# A nanobody against nucleoside diphosphate kinase regulator

Our target is the nucleoside diphosphate kinase regulator from Gammaproteobacteria.

Target sequence: MTALPPITVSTLDRERLYALLEKHPGDQEVVDHLYDELDRARFLEPEAMPDDVVRLNSRARFLHEDSGKTYELVLSMPAEASAGDDRLSILSPVGAALLGLSVGATIEWPSKGKTLHLRLTGVAQA

Starting nanobody, numbered sequentially along the chain: EVQLVESGGGLVQPGRSLTLSCAASGFPISQYVMGWYRQAPGKQRELVAAIGGGFTHYADSVKGRFTISRDNAKNSIYLQMNSLRPEDTALYYCAAGVGWRDPDYWGQGTQVTVSS

Predicted starting complex, target first:
Amino acid sequence: MTALPPITVSTLDRERLYALLEKHPGDQEVVDHLYDELDRARFLEPEAMPDDVVRLNSRARFLHEDSGKTYELVLSMPAEASAGDDRLSILSPVGAALLGLSVGATIEWPSKGKTLHLRLTGVAQA
Amino acid sequence: EVQLVESGGGLVQPGRSLTLSCAASGFPISQYVMGWYRQAPGKQRELVAAIGGGFTHYADSVKGRFTISRDNAKNSIYLQMNSLRPEDTALYYCAAGVGWRDPDYWGQGTQVTVSS
């Protein structure tokens, strides 16, 4: 049995994310992933959240390790991501995978044809 | 092994409709933001529409006329283009990416020509 460590999520983001997910938006695979992560998450008040942990409105810098391509995007609610040039929706697979990670963490998003290997290299809070 | 294959382009008269299709292989489209882009001769490639991440997005020039949709079971996206105008003439590309700004994968394109 492999157990992943729980992510850390602010109590404010918990409220926002459960409200979003109750509307059954987006792809069910991403929605199910977020429910699973939130069910096992450690929750902290916003003031207690570590500065290097991704939360809603964090600017995340991450690296695709295989190609060396870097990304710098603001983790956002879907409406904001639709309107913003440098925003990444929390309901995208990569956005959902970034929530609650700290700098240095790696992400593997499995795929039948291609697995993304990403590493979180920086976080800046709003 | 990752492929995006567009189809459905052609020559149409102004005011008519056309549907583009893009079939993806090598990955589930639900894992990306999918989009349609176009490039007219002498112009930069521009976003037309995007779908994924819990939203749809349209360029201002096509709002109300074009509709993007996806079918995860067929691993395909579509672009319904209504009320076509000569300025819609372009090579239309299907693309996939982490976000819609800088796609990671591109198709070869399908030509749409709107003229009398």

Every structure and every effect on binding here is a prediction model's judgment, with nothing measured.

## Contacts from CDR1 and CDR2

We begin in the binder's CDR1, swapping proline 28 to glycine. The proline only grazes the target's Ser111 and Lys112. The swap is predicted to be tolerated, with no real gain, so the starting design remains the running best. Gly28 makes a backbone hydrogen bond with target Lys112, and the binder's Gln31 and Tyr32 pick up contacts too. Perhaps a floppier loop offsets those additions.

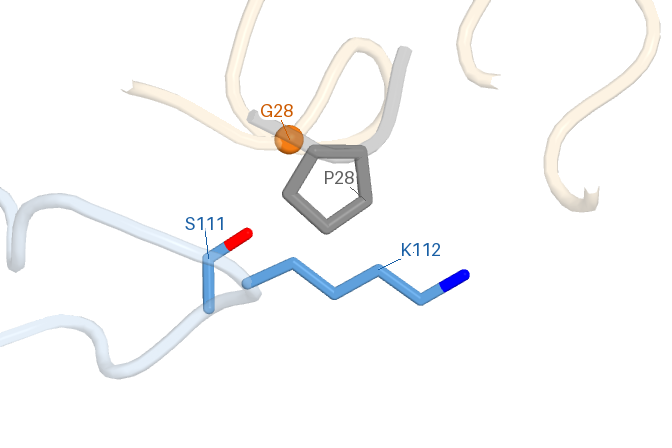
Proline 28 to glycine beside target Ser111 and Lys112, with the old residue gray, the new one orange and the target's residues blue. Throughout, dashed lines are the polar contacts of just the one model drawn; the text goes by what most predictions agree on, which may be fewer bonds.

Over in CDR2, we swap histidine 57 to glutamine. The histidine hydrogen-bonds to the backbone of target Ser82. The prediction comes out about level, and we keep histidine. Glutamine makes the same bond, which may be why little changes overall, even as a few contacts come and go elsewhere.

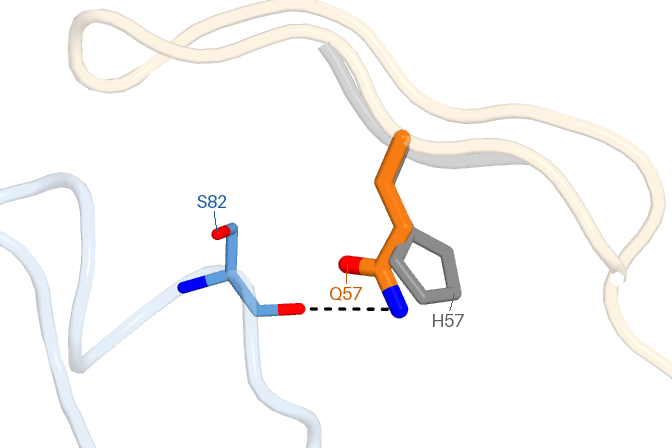
Histidine 57 to glutamine, with target Ser82.

## CDR3 and its neighboring loops

Now consider aspartate 104 to serine. This CDR3 aspartate forms a salt bridge with target Lys69 and a hydrogen bond with target Tyr71. By the model, the candidate is far less likely to bind. It cannot be placed reliably on the target, so we have no new contacts to read. Serine may simply be too short to engage this patch.

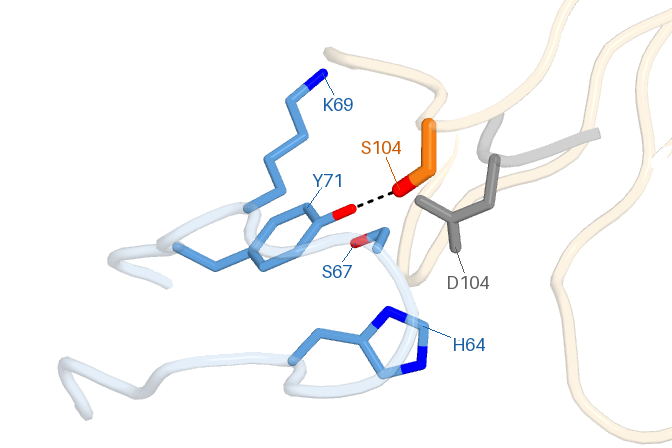
Aspartate 104 to serine, with target His64, Ser67, Lys69 and Tyr71.

The next candidate combines glutamine 31 to aspartate, glycine 53 to serine and valine 98 to leucine. Gln31 rests against the target's Trp109 and Ser111, hydrogen-bonding to that serine and the Pro110 backbone. Gly53 bonds through its backbone to target Ser89, and Val98 lies against target Tyr71 and Val94. Together the swaps are predicted to be severely damaging. No dependable binding arrangement emerges. Crowding is plausible, as is a charge beside a greasy surface, but we cannot separate them.

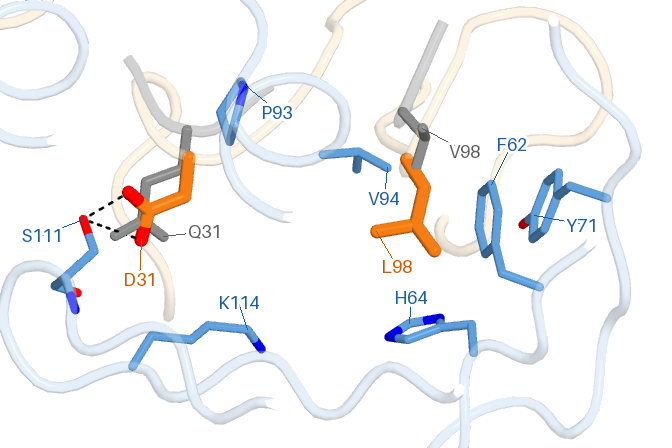
Valine 98 to leucine and glutamine 31 to aspartate, with target residues including Tyr71, Val94 and Ser111.

Suppose we combine glutamine 31 to aspartate with glycine 54 to lysine and arginine 101 to tyrosine. Gln31 sits by target Trp109 as before, Gly54 brushes target Gly26, Pro78 and Leu91, and Arg101 forms a salt bridge with target Asp85. The modelled interaction gets much weaker. Again the binder's position is uncertain. Tyrosine cannot replace the salt bridge, though either companion swap could matter as much.

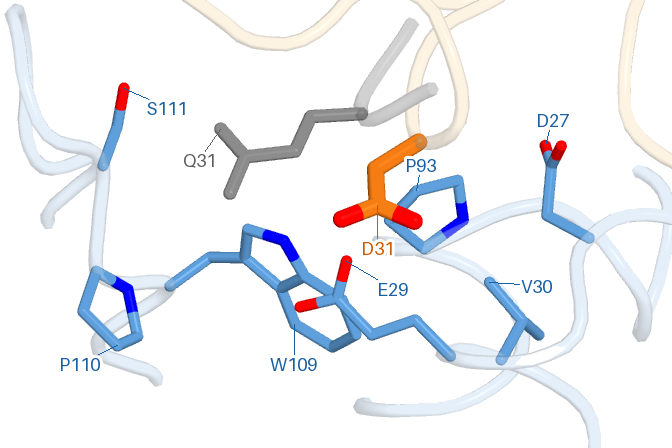
Glutamine 31 to aspartate, laid onto the earlier design's pose, with target residues including Glu29, Trp109 and Ser111.

Another candidate takes glutamine 31 to aspartate, glycine 53 to alanine and arginine 101 to phenylalanine. The original residues meet the target around Trp109, Ser89 and Asp85, respectively. This one underperforms badly in silico, and the model settles on no trustworthy placement. The binder's Asp31 is common to these three combinations, which makes it a suspect, although none tests it alone.

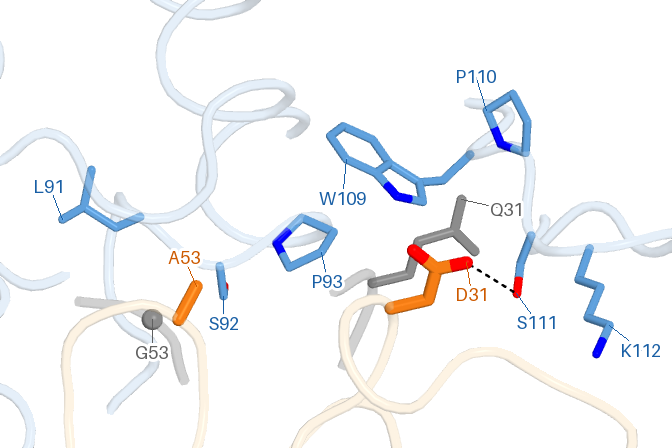
Glutamine 31 to aspartate and glycine 53 to alanine, with target residues including Leu91, Pro93, Trp109 and Ser111.

Still working from the start, we swap serine 30 to proline, tyrosine 32 to asparagine and arginine 101 to asparagine. The old side chains touch the target's Asp27, Leu116 and Asp85, in that order. The candidate comes out behind in the prediction. The binder shifts, putting Pro30 against target Pro93 and Leu116, and Asn32 against target Leu88 and Ser92. Asn101 only skims target Gly84 and Asp85, and CDR2 loses its hydrogen bonds to target Ser82. The new packing apparently does not repay those losses.

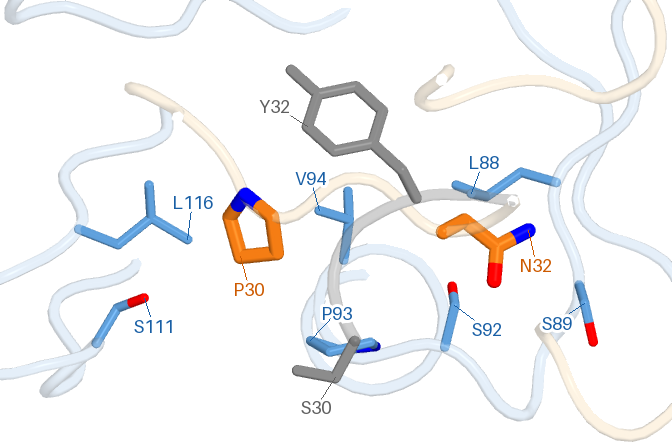
Serine 30 to proline and tyrosine 32 to asparagine, with the old binder laid onto the new pose near target Leu88, Ser92, Pro93 and Leu116.

## Around the target's Ser82 and Lys69

Back in CDR2, we try histidine 57 to lysine, where histidine bonds to the backbone of target Ser82. The swap is predicted to be advantageous, and this candidate becomes the running best. Lys57 keeps that bond, while the binder's Thr56 and Asn72 lose theirs to target Ser82 and Asp27. The contacts do not explain the gain, although a positive charge might suit the acidic target loop nearby.

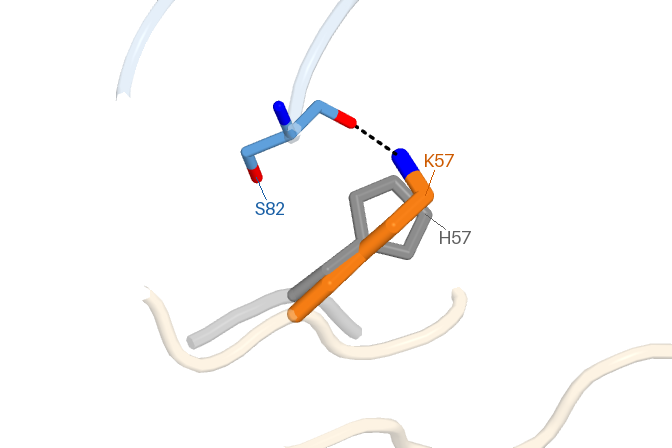
Histidine 57 to lysine, with target Ser82.

With Lys57 carried forward, we swap aspartate 104 to tyrosine. Here the aspartate pairs with the target's Lys69, hydrogen-bonds to its His64 and Tyr71, and touches its Ser67. The modelled interaction gets weaker. The binder moves, Tyr104 makes only glancing contact with target Lys112, and Val98 comes away from target Tyr71. The ring is probably too bulky for this spot.

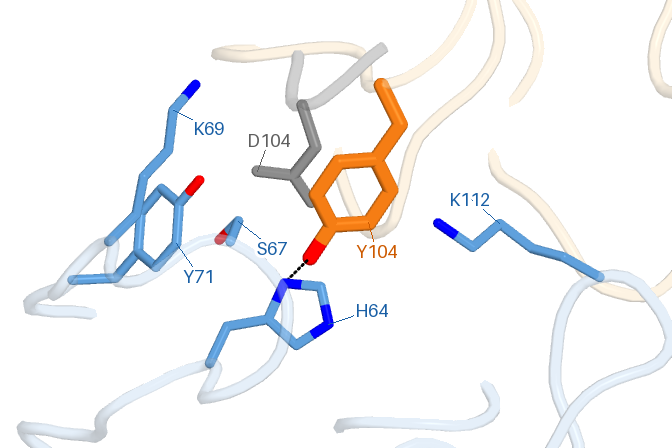
Aspartate 104 to tyrosine, with target His64, Ser67, Lys69, Tyr71 and Lys112.

What about aspartate 104 to leucine, starting from those same polar contacts? The model sees about the same likelihood of binding, so aspartate stays. Leucine nestles against target His64 and Lys69, apparently trading polar bonds for packing. Taken with serine and tyrosine, this suggests that a medium-sized side chain matters more here than a negative charge.

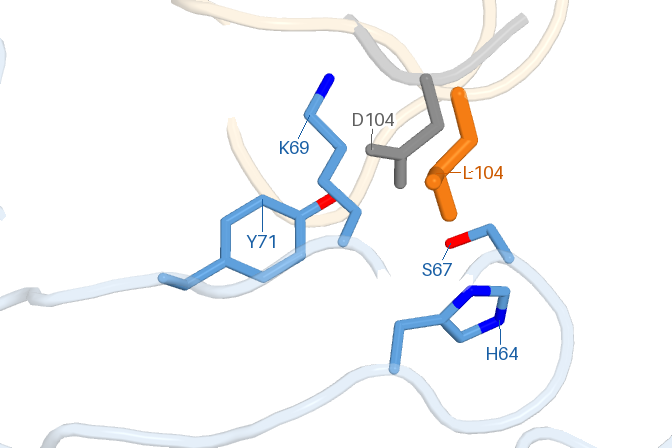
Aspartate 104 to leucine, with target His64, Ser67, Lys69 and Tyr71.

## The target's strands from Trp109 to Leu116

In CDR1, we now swap glutamine 31 to phenylalanine. In the running best, the glutamine hydrogen-bonds to the backbone of target Lys114. This candidate comes out far ahead in the prediction, and we carry it forward. The ring lies across the target's Trp109, Ser111, Lys114, Thr115 and Leu116. The binder's Pro28 also gains contact with target Lys114, and its Trp100 bonds to the backbone of target Ser82. Most likely, phenylalanine covers a partly hydrophobic surface more fully than glutamine can.

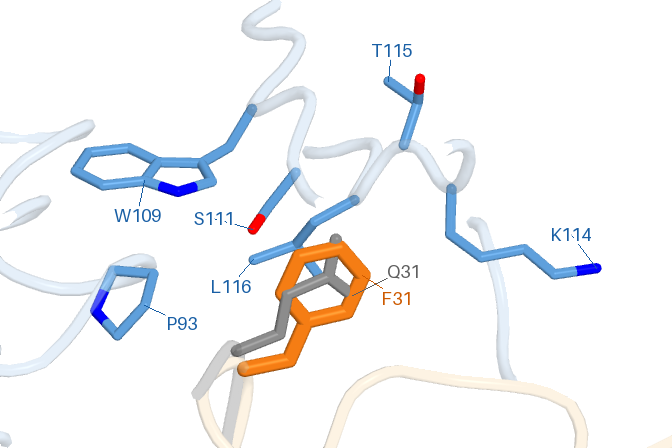
Glutamine 31 to phenylalanine, with target Pro93, Trp109, Ser111, Lys114, Thr115 and Leu116.

## The target's Pro78 to Ser89 stretch and its surroundings

Next come phenylalanine 55 to valine, aspartate 104 to asparagine and tyrosine 105 to arginine. Phe55 covers target Pro78, Ala81, Ser82 and Ser89. Asp104 holds target Lys69 and Tyr71, while Tyr105 lightly meets target His64, Asp66 and Ser67. The combination underperforms the running best in silico. Val55 reaches only target Pro78 and Ser82, Asn104 keeps the hydrogen bond but loses the salt bridge, and Arg105 finds no lasting partner. Thinner packing at position 55 may contribute, and a new salt bridge from binder Lys57 to target Asp85 evidently does not compensate.

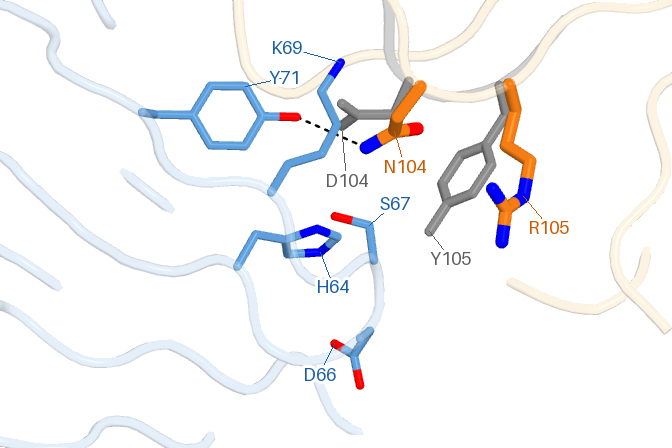
Aspartate 104 to asparagine and tyrosine 105 to arginine, with target His64, Asp66, Ser67, Lys69 and Tyr71.

Now take glycine 53 to serine, phenylalanine 55 to tryptophan and arginine 101 to phenylalanine. Gly53 bonds to target Ser89, Phe55 spans the patch we just saw, and Arg101 pairs with target Asp85. The model finds this candidate much less likely to bind. Ser53 touches target Leu91, Trp55 retains only target Ser82, and Phe101 leans on target Asp85 with no charge to offer. Poorer CDR2 fit and the missing salt bridge could both contribute.

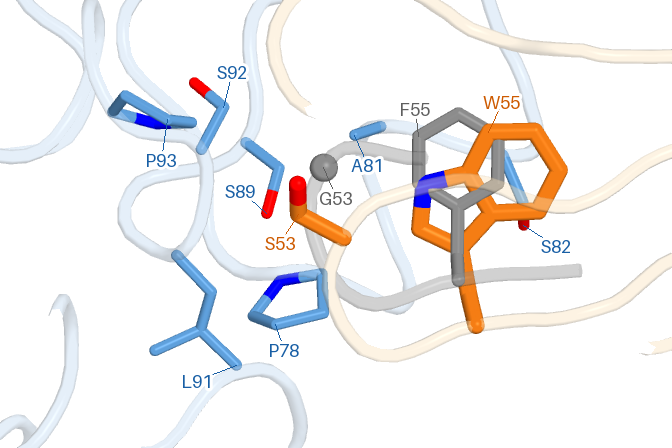
Glycine 53 to serine and phenylalanine 55 to tryptophan, with target residues including Pro78, Ala81, Ser82, Ser89 and Leu91.

We then swap serine 30 to aspartate, glycine 99 to asparagine and aspartate 102 to tyrosine. Ser30 grazes target Asp27, Glu29, Pro93 and Ser111. Gly99 has no consistent partner, and Asp102 holds target Lys69 by a salt bridge and a backbone hydrogen bond. The modelled interaction gets stronger, and all three swaps enter the running best.

Asp30 hydrogen-bonds to target Ser111, Asn99 to the backbone of target Asp85 and Arg87, and Tyr102 to target Asp86. There are costs: Asp30 sits near the like charge of target Glu29, and the binder's Tyr32 lets go of target His64 and Leu116. A better hold on the acidic loop may outweigh them, but no single swap can claim the credit.

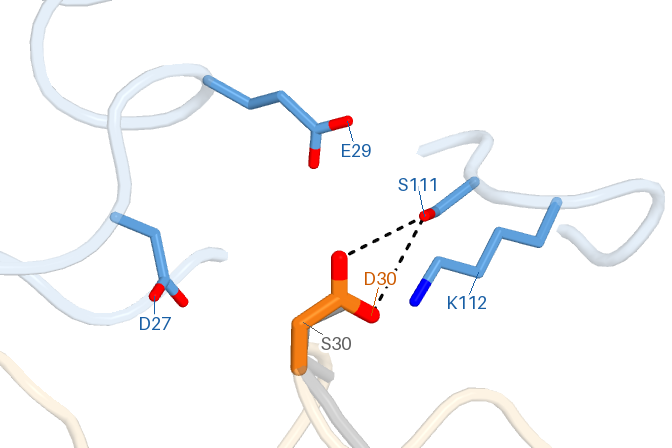
Serine 30 to aspartate, with target Asp27, Glu29, Ser111 and Lys112.

From there we try phenylalanine 31 to lysine, threonine 56 to arginine and lysine 57 to glutamine. Phe31 covers the target's Trp109 patch, Thr56 brushes target Ser82, and Lys57 rests on that serine and bonds to its backbone. The set is predicted to be highly damaging, and we leave it behind. No reliable complex emerges. Losing the aromatic ring is a reasonable explanation, given its effect alone, though the other swaps may share the blame.

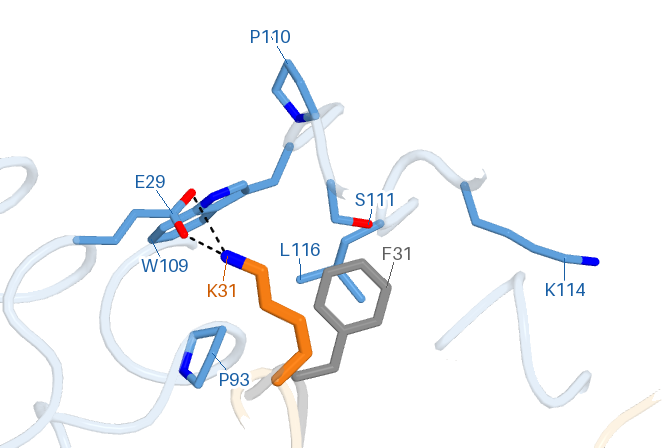
Phenylalanine 31 to lysine, with target residues including Trp109, Ser111, Lys114 and Leu116.

## The interface as a whole

The best design overall carries Asp30, Phe31, Lys57, Asn99 and Tyr102. It far outperforms the start in silico, with a confidently predicted interface.

Its sequence: EVQLVESGGGLVQPGRSLTLSCAASGFPIDFYVMGWYRQAPGKQRELVAAIGGGFTKYADSVKGRFTISRDNAKNSIYLQMNSLRPEDTALYYCAAGVNWRYPDYWGQGTQVTVSS

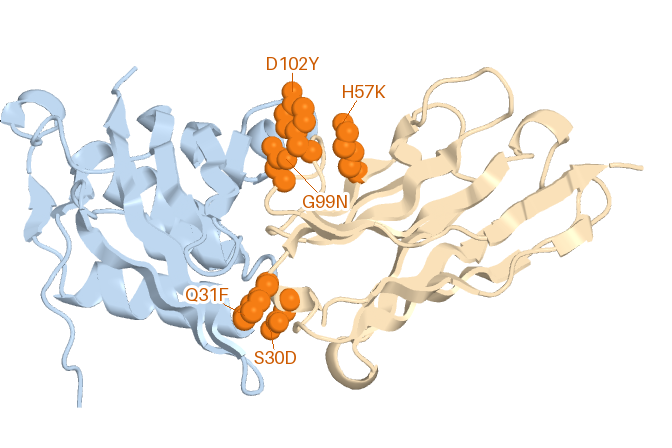
The whole final complex, with the target pale blue, the binder pale orange and the side chains that differ from the start as orange spheres.

So what does this target want? Most clearly, the predictions favor phenylalanine at binder position 31, against the target's Trp109 and Leu116. In CDR2 they favor Lys57 at the backbone of target Ser82, with Gly53 and Phe55 retained. In CDR3 they favor a medium-sized residue at 104, aspartate or leucine, beside target Lys69. The hydrogen-bonding Asp30, Asn99 and Tyr102 are favored as a set, and the binder's Val98, Trp100 and Arg101 add contacts with target Tyr71, Ser82 and Asp85.

The predictions argue against serine or tyrosine at binder position 104. More tentatively, because these swaps come only in combinations, they also argue against a charge at 31, a side chain at 53, resizing Phe55 or replacing Arg101.